Mutating a minibinder against a Chloroflexota protein

The target is a pyridoxamine 5'-phosphate oxidase N-terminal domain-containing protein from Chloroflexota.

Target sequence: MAIEFTDEMRELITSALVDRLFCAVGTASKNGVPNISLKGSVAVYDNETLAYWERVKGSALANVVENPNIVIFYRNPDKRINWRFHGTATVHESGDIWEKVHVITPQGELDRDPELKGVAVLVKVDAITDLGSRVLQSR

Starting binder sequence: GIIEAYISFEGAEFILMIPSKKNVYARDLKKGTVFKIDVSDAKDDEELEKKIKKELKEYLKKQ

Backbone model:
């Protein structure tokens, strides 16, 4: 089994950049202390990978550095969609990955990072679940 | 994967994000604006390109 985002997943995640539908991002410390952040830059990086621009560099970043397990929650109540993208995070401070994520990041997020000190976080998706944790795709 | 394309058009630069055959999301690299272009009725690449360029031109007129 492989992860392959559907047309609907790619479309709705991408449209959220325009529609101001922030995704929630769940992370945990090495000891399992949870954090939830709202990220306005979650985008489709490729057909099995999501990305976001991490400019705040708070608990969400600290957590993924020591515990790469991560979940991205997309909710669209008008369409009755609740998706959890479970995956493994990697952090990129420069190079081609950093540049690609920078280019697709909305200006509203970049305006809050005028010195471009943010980092790119990739989330390689391992499972996609819906409401009640029904598995839609998994590896 | 997802298709990204760079385009220089009438003195402005854009990144196009093409998640499906339904819409193109254009980011104006200078102003940072992201807007949607409905391309669901384009039947081939030539028609797609014409629709994108038409919408980029309309966007630039409003700037």

Every structure here is predicted and every binding outcome is inferred from those predictions, with nothing measured.

The first trial is N23D, in the binder's third strand. The predicted outcome is a loss of affinity. Neither the starting design nor the mutant can be placed reliably on the target, so contacts cannot explain the cost of turning this amide into an acid. The starting design remains the parent, the design on which the next mutation is made.

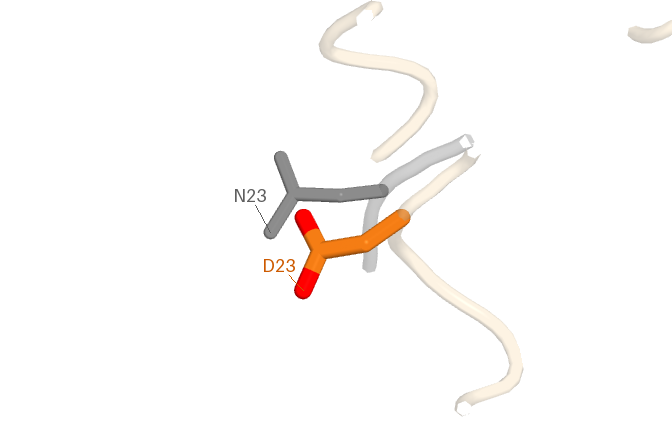
N23D, with the old binder overlaid on the new pose, the old side chain gray and the new one orange, and no target residue (blue in close-ups) near enough to draw. In every panel, a dashed line is a polar contact in that particular model; the discussion ignores those that don't recur across predictions.

E4F/S8K, both in the first strand, is expected to improve binding greatly. The binder now takes up a definite position, with its F4 against K100 and I104 of a target helix, while its K8 makes no lasting contact. An aromatic ring plausibly suits isoleucine and the hydrocarbon stem of lysine better than glutamate does, although neither mutation is tested alone. The double mutant becomes the parent.

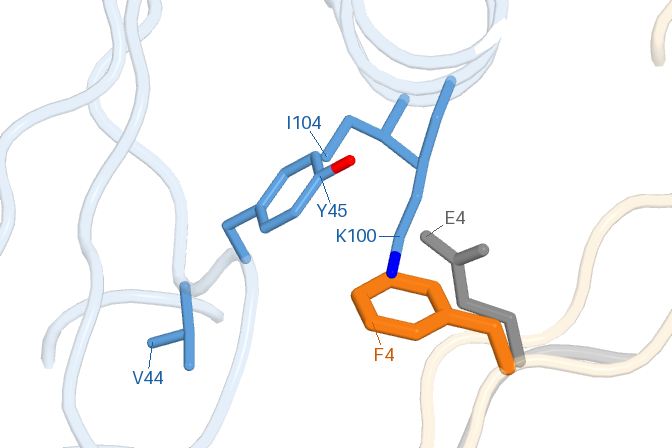
E4F beside target V44, Y45, K100 and I104.

For M17L/S20V, the computed result is much weaker binding. In the parent, second-strand M17 rests on target I104, and loop residue S20 lies against target D7 and hydrogen bonds to target E11. The mutant has no dependable placement. Valine lacks the hydroxyl for that bond and leucine branches where methionine is flexible, so either could be responsible. Both are dropped.

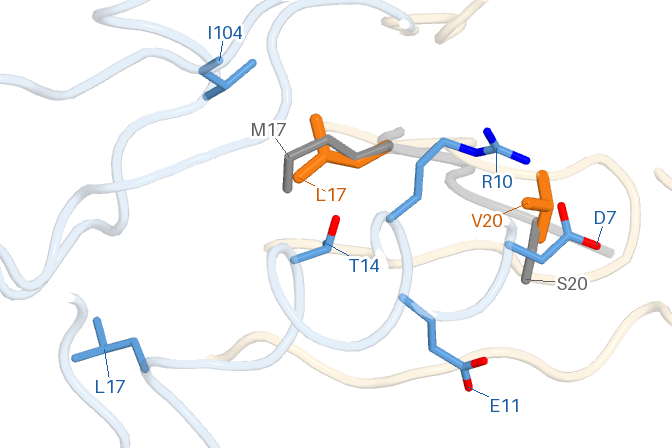
M17L/S20V with target D7, R10, E11, T14, L17 and I104.

The model suggests that G1A/I15V leaves affinity lower than before. Binder residue 1 only grazes target R10 and N47 in either form, and residue 15, in the second strand, still meets target V103. The contacts offer no clear explanation, though the shorter valine may fill the space beside V103 less well. The parent stands.

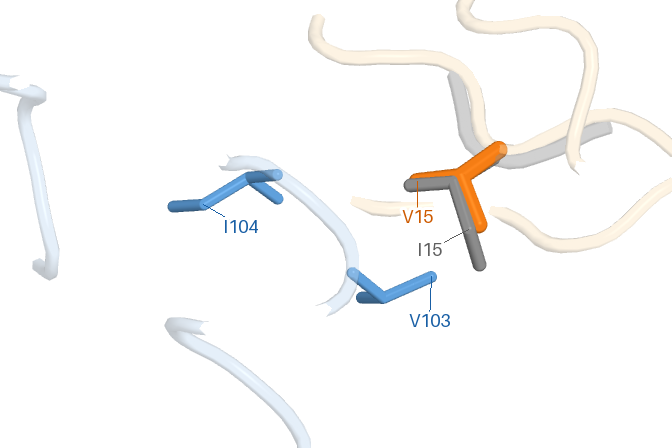
I15V next to target V103 and I104.

In the presence of M17I/Y25F, predicted binding appears enhanced. Binder I17 keeps the contact with target I104 and adds target T14. In the third strand, F25 still covers target T14, S15 and V18, but gives up tyrosine's packing and hydrogen bond with target E11. That glutamate now meets the backbone of binder N23 in a hydrogen bond and packs with binder S20, while the backbone of binder G1 bonds to target R10. The gain cannot be assigned to one mutation, and both are carried forward.

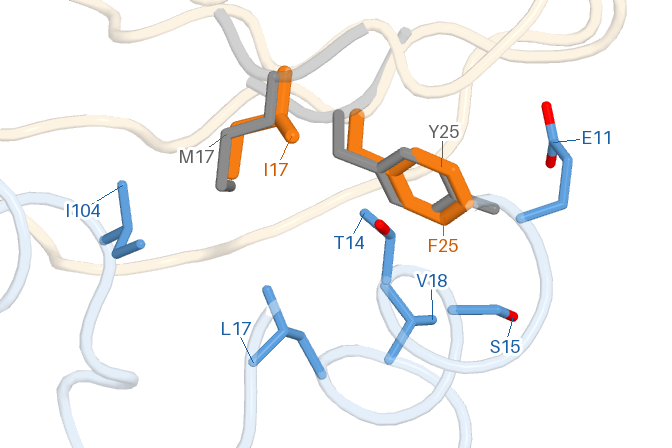
M17I/Y25F among target E11, T14, S15, L17, V18 and I104.

Under R27E/K36I, the interface is predicted to become far weaker. The parent's R27, in the third strand, hydrogen bonds to target Q107 and to the backbone of target V103 and T105, whereas its fourth-strand K36 just brushes target S15. The mutant no longer settles on the target. Glutamate cannot donate hydrogen bonds as arginine does, a likely cause, although K36I may contribute. Neither is kept.

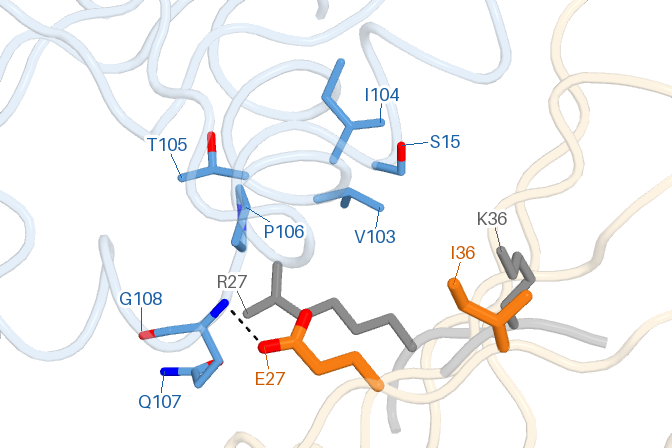
R27E/K36I with target S15 and the stretch from V103 to G108.

Next is I3Y, in the first strand. The prediction is a loss of affinity. Neither side chain has a persistent contact with the target, and elsewhere binder K22 stops leaning on target E11. Any effect of the larger ring therefore seems indirect, perhaps through the binder's own packing. I3 stays.

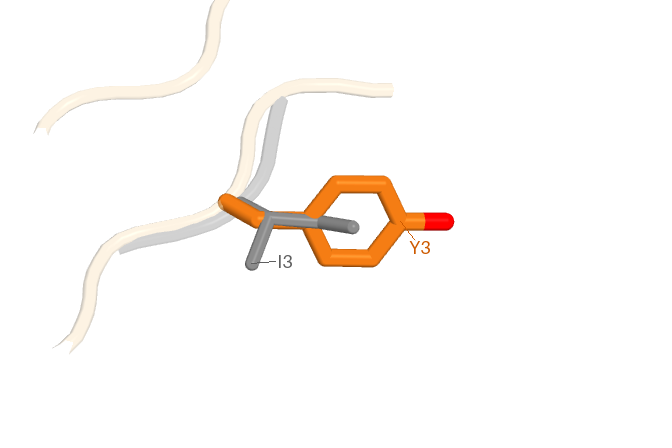
I3Y, with no target residue close enough to show.

S20T is expected to weaken binding. Threonine retains serine's contacts with target D7 and E11, including the hydrogen bond to E11. Elsewhere, however, binder G1 loses its bond to target R10, binder I15 leaves target V103, and binder K22 leaves target E11. The extra methyl group may shift how the binder sits even though the local chemistry is preserved. The parent keeps serine.

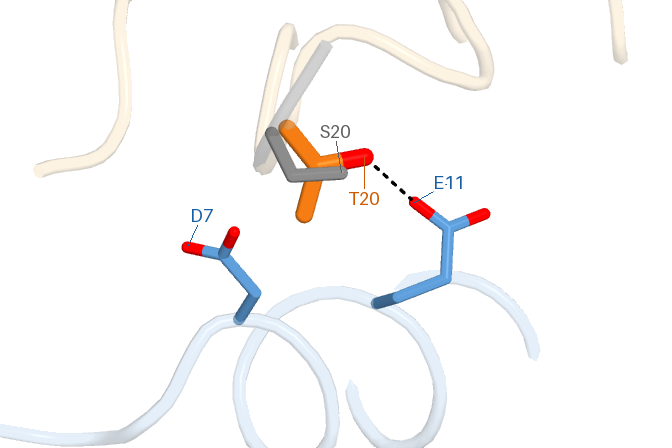
S20T beside target D7 and E11.

Computed for F25L is much weaker binding to the target. The parent's ring spans T14, S15 and V18 on a target helix, and with leucine no convincing complex emerges. Being hydrophobic is apparently not enough here, and the broad, flat face of an aromatic ring may be what this surface needs. Leucine is not retained.

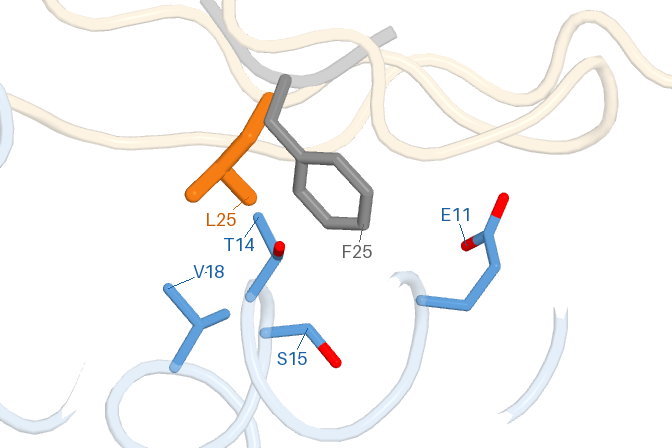
F25L facing target E11, T14, S15 and V18.

The model suggests that G1T/K22R, a pair of loop mutations, leaves affinity far lower than before. Binder T1 only skims target R10 and N47, without glycine's backbone bond to R10, while binder R22 lies against target E11 as lysine did. Binder I17 also parts from target I104, and binder F25 from target V18. Glycine's flexibility may help seat the chain end, but the two effects cannot be separated. The parent is unchanged.

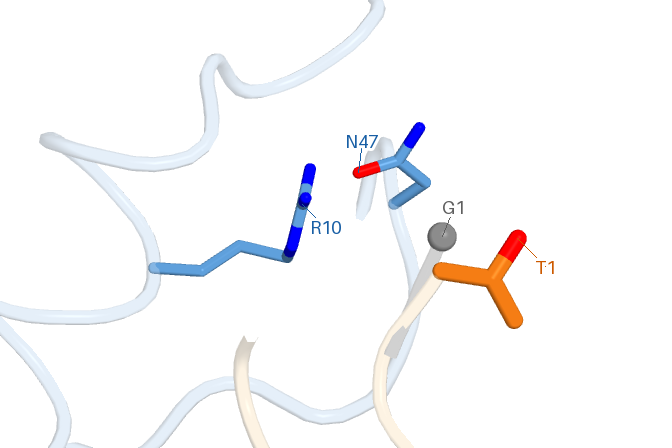
G1T near target R10 and N47.

With S20E, modelled binding appears sharply diminished. The parent's serine fits against target D7 and E11 and hydrogen bonds to the latter, whereas the mutant finds no reliable position. A longer, negatively charged side chain between two acids probably brings both crowding and repulsion. Serine stays.

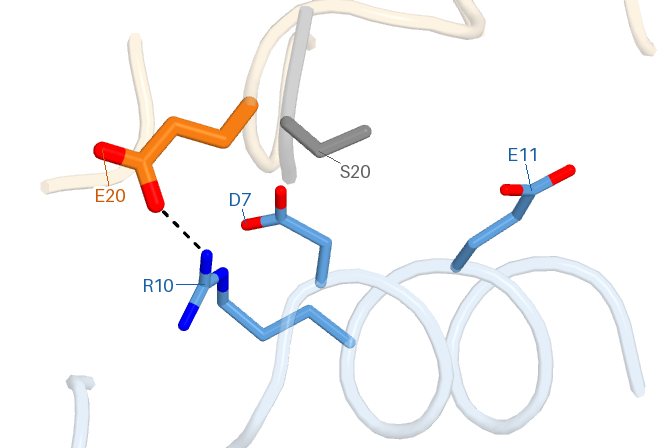
S20E with target D7, R10 and E11.

Under I15L, the interface is predicted to become stronger. Both isomers rest on target V103, and the only change elsewhere is that binder I17 loses its contact with target I104. The contacts do not explain the gain, though moving the branch one carbon farther from the backbone may improve the fit against V103. This mutant becomes the parent.

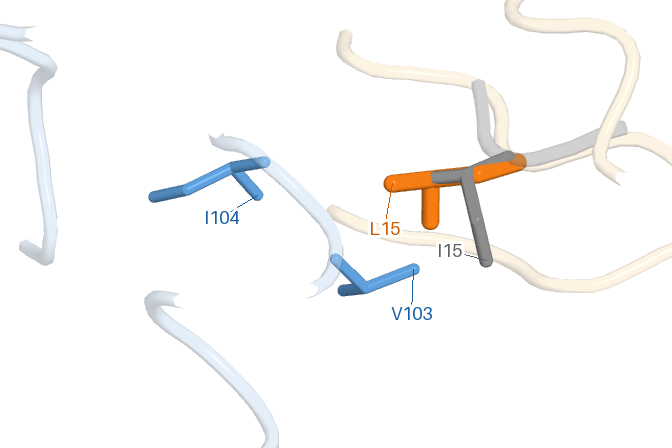
I15L beside target V103 and I104.

The next trial is I2V/L15R. Its predicted outcome is a large loss of affinity. In the parent, I2 lies on V44 and D46 of a target strand and L15 on target V103, while the mutant has no well-defined binding position. Valine shortens one hydrophobic side chain and arginine brings a charge to a nonpolar contact, and either might do the damage. Both are discarded.

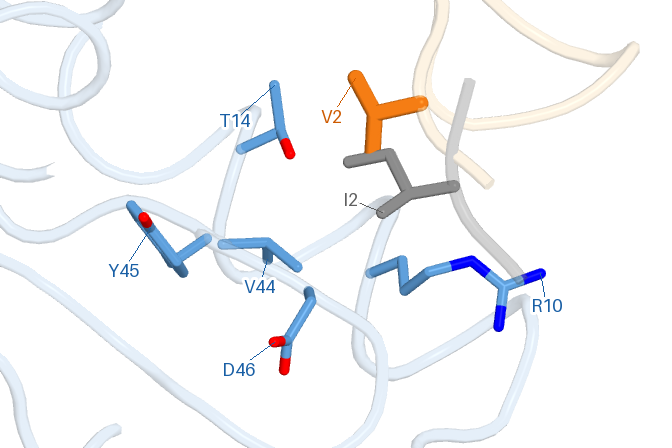
I2V with target R10, T14, V44, Y45 and D46.

S20D/L29F is expected to weaken binding severely, and the complex becomes uncertain. Aspartate puts a negative charge where serine met target D7 and E11, so repulsion is a reasonable inference, as for S20E. The parent's loop residue L29 hardly reaches target V103, but a bulky ring there could carry its own cost. Neither mutation goes forward.

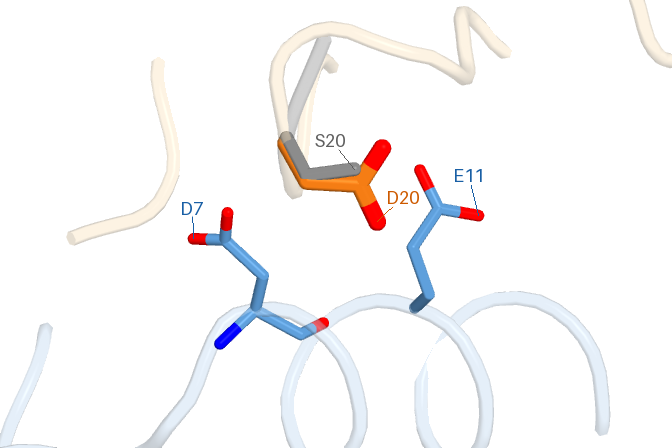
S20D, overlaid on the parent's pose, beside target D7 and E11.

For L15I/P19M, the computation gives far weaker binding, with no trustworthy placement. The parent's L15 touches target V103, and its loop residue P19 nestles against target R10, E11 and T14, with a backbone hydrogen bond to R10. Restoring I15 merely recreates the previous parent, which had a defined position, so the loss of placement points to P19M. Proline's rigid ring probably holds the loop in a shape that matches the helix. The parent stands.

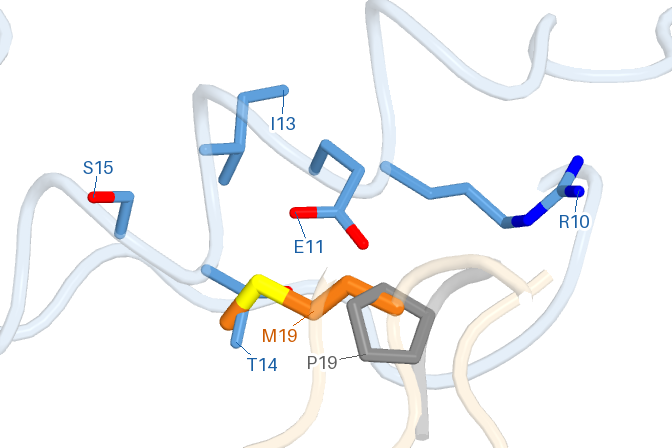
P19M, overlaid on the parent's pose, with target R10, E11, I13, T14 and S15.

The model suggests that F25Y leaves affinity higher than before. The ring still covers target T14, S15 and V18, and its hydroxyl again bonds to target E11. Binder I17 regains target I104 and binder V34 picks up target L17, while binder S20's packing and binder N23's backbone bond with E11 are lost. Tyrosine seems to offer both the flat surface and a polar partner for the acid. This hints that M17I drove the earlier joint gain, although position 15 has changed since. Y25 is carried forward.

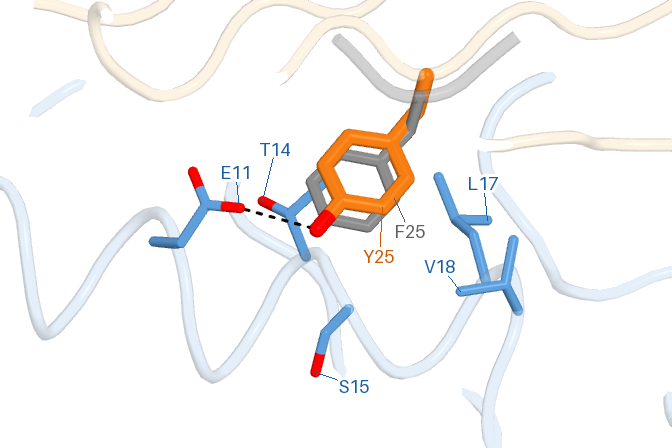
F25Y facing target E11, T14, S15, L17 and V18.

In the presence of R27W, predicted binding appears greatly diminished. Arginine's bonds to target Q107 and the backbone of target V103 and T105 give way to a complex with no clear arrangement. Tryptophan is large, but its rigid ring and lone NH probably cannot reproduce that network. The parent keeps R27.

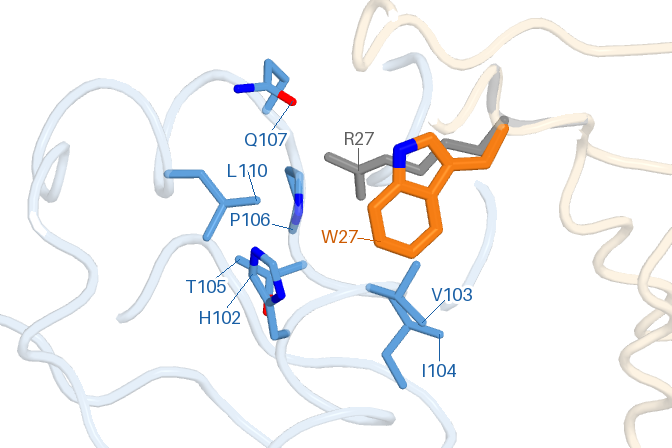
R27W, overlaid on the parent's pose, with target H102 through Q107 and L110.

Under R27S, the interface is expected to become far weaker, and again the binder cannot be placed with confidence. Serine can donate a hydrogen bond but is probably too short to reach arginine's partners around target T105. Taken with the tryptophan and glutamate variants, this suggests that the site needs both reach and a spread of donors. The mutation is dropped.

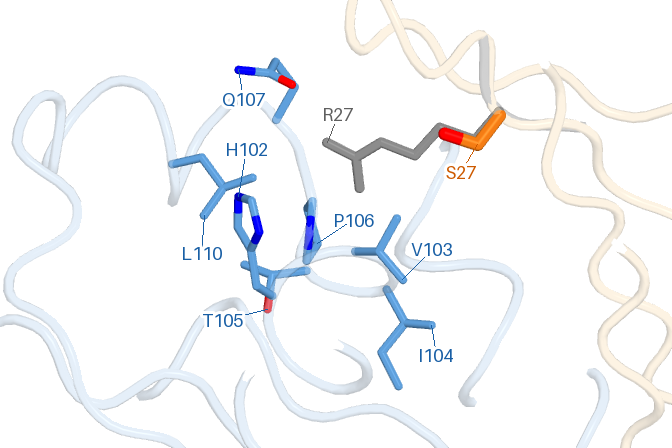
R27S, overlaid on the parent's pose, with target H102 through Q107 and L110.

The best design overall is the parent produced by F25Y. It differs from the start by E4F/S8K/I15L/M17I, has a confidently modelled interface, and is predicted to bind far better than the starting design.

Final binder sequence: GIIFAYIKFEGAEFLLIIPSKKNVYARDLKKGTVFKIDVSDAKDDEELEKKIKKELKEYLKKQ

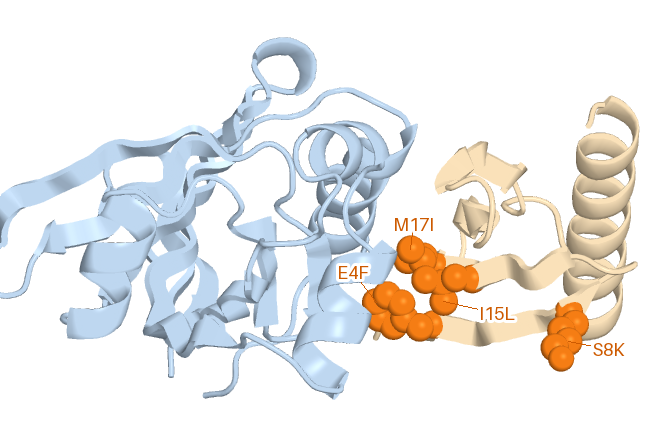
The whole final complex, with the target pale blue, the binder pale orange and the side chains that differ from the start as orange spheres.

The predictions favor a binder whose strands lay hydrophobic side chains against the target helix bearing K100, V103 and I104. Binder F4 covers target Y45, K100 and I104, binder L15 meets target V103, and binder I17 meets target I104. Leucine is the best residue tried at position 15, while the support for F4 and I17 comes from paired mutations. Binder I2 extends the interface to target V44 and D46, and binder V34 to target L17 and V18. Binder position 27 calls for arginine, which bonds to target Q107 and the backbone of V103 and T105.

Along the target helix from D7 to V18, the predictions favor an aromatic ring at binder position 25, preferably tyrosine in the final setting, with proline at 19 and a small, neutral serine at 20. Binder S20, N23 and Y25 all hydrogen bond to target E11, and the backbones of binder G1 and P19 hold target R10.

The predictions disfavor acidic side chains near target D7 and E11, anything tried in place of S20 or R27, methionine at 19 and leucine at 25. On the less direct evidence of paired mutations, they also argue against replacing G1, shortening I2, or putting a smaller or charged residue at binder position 15.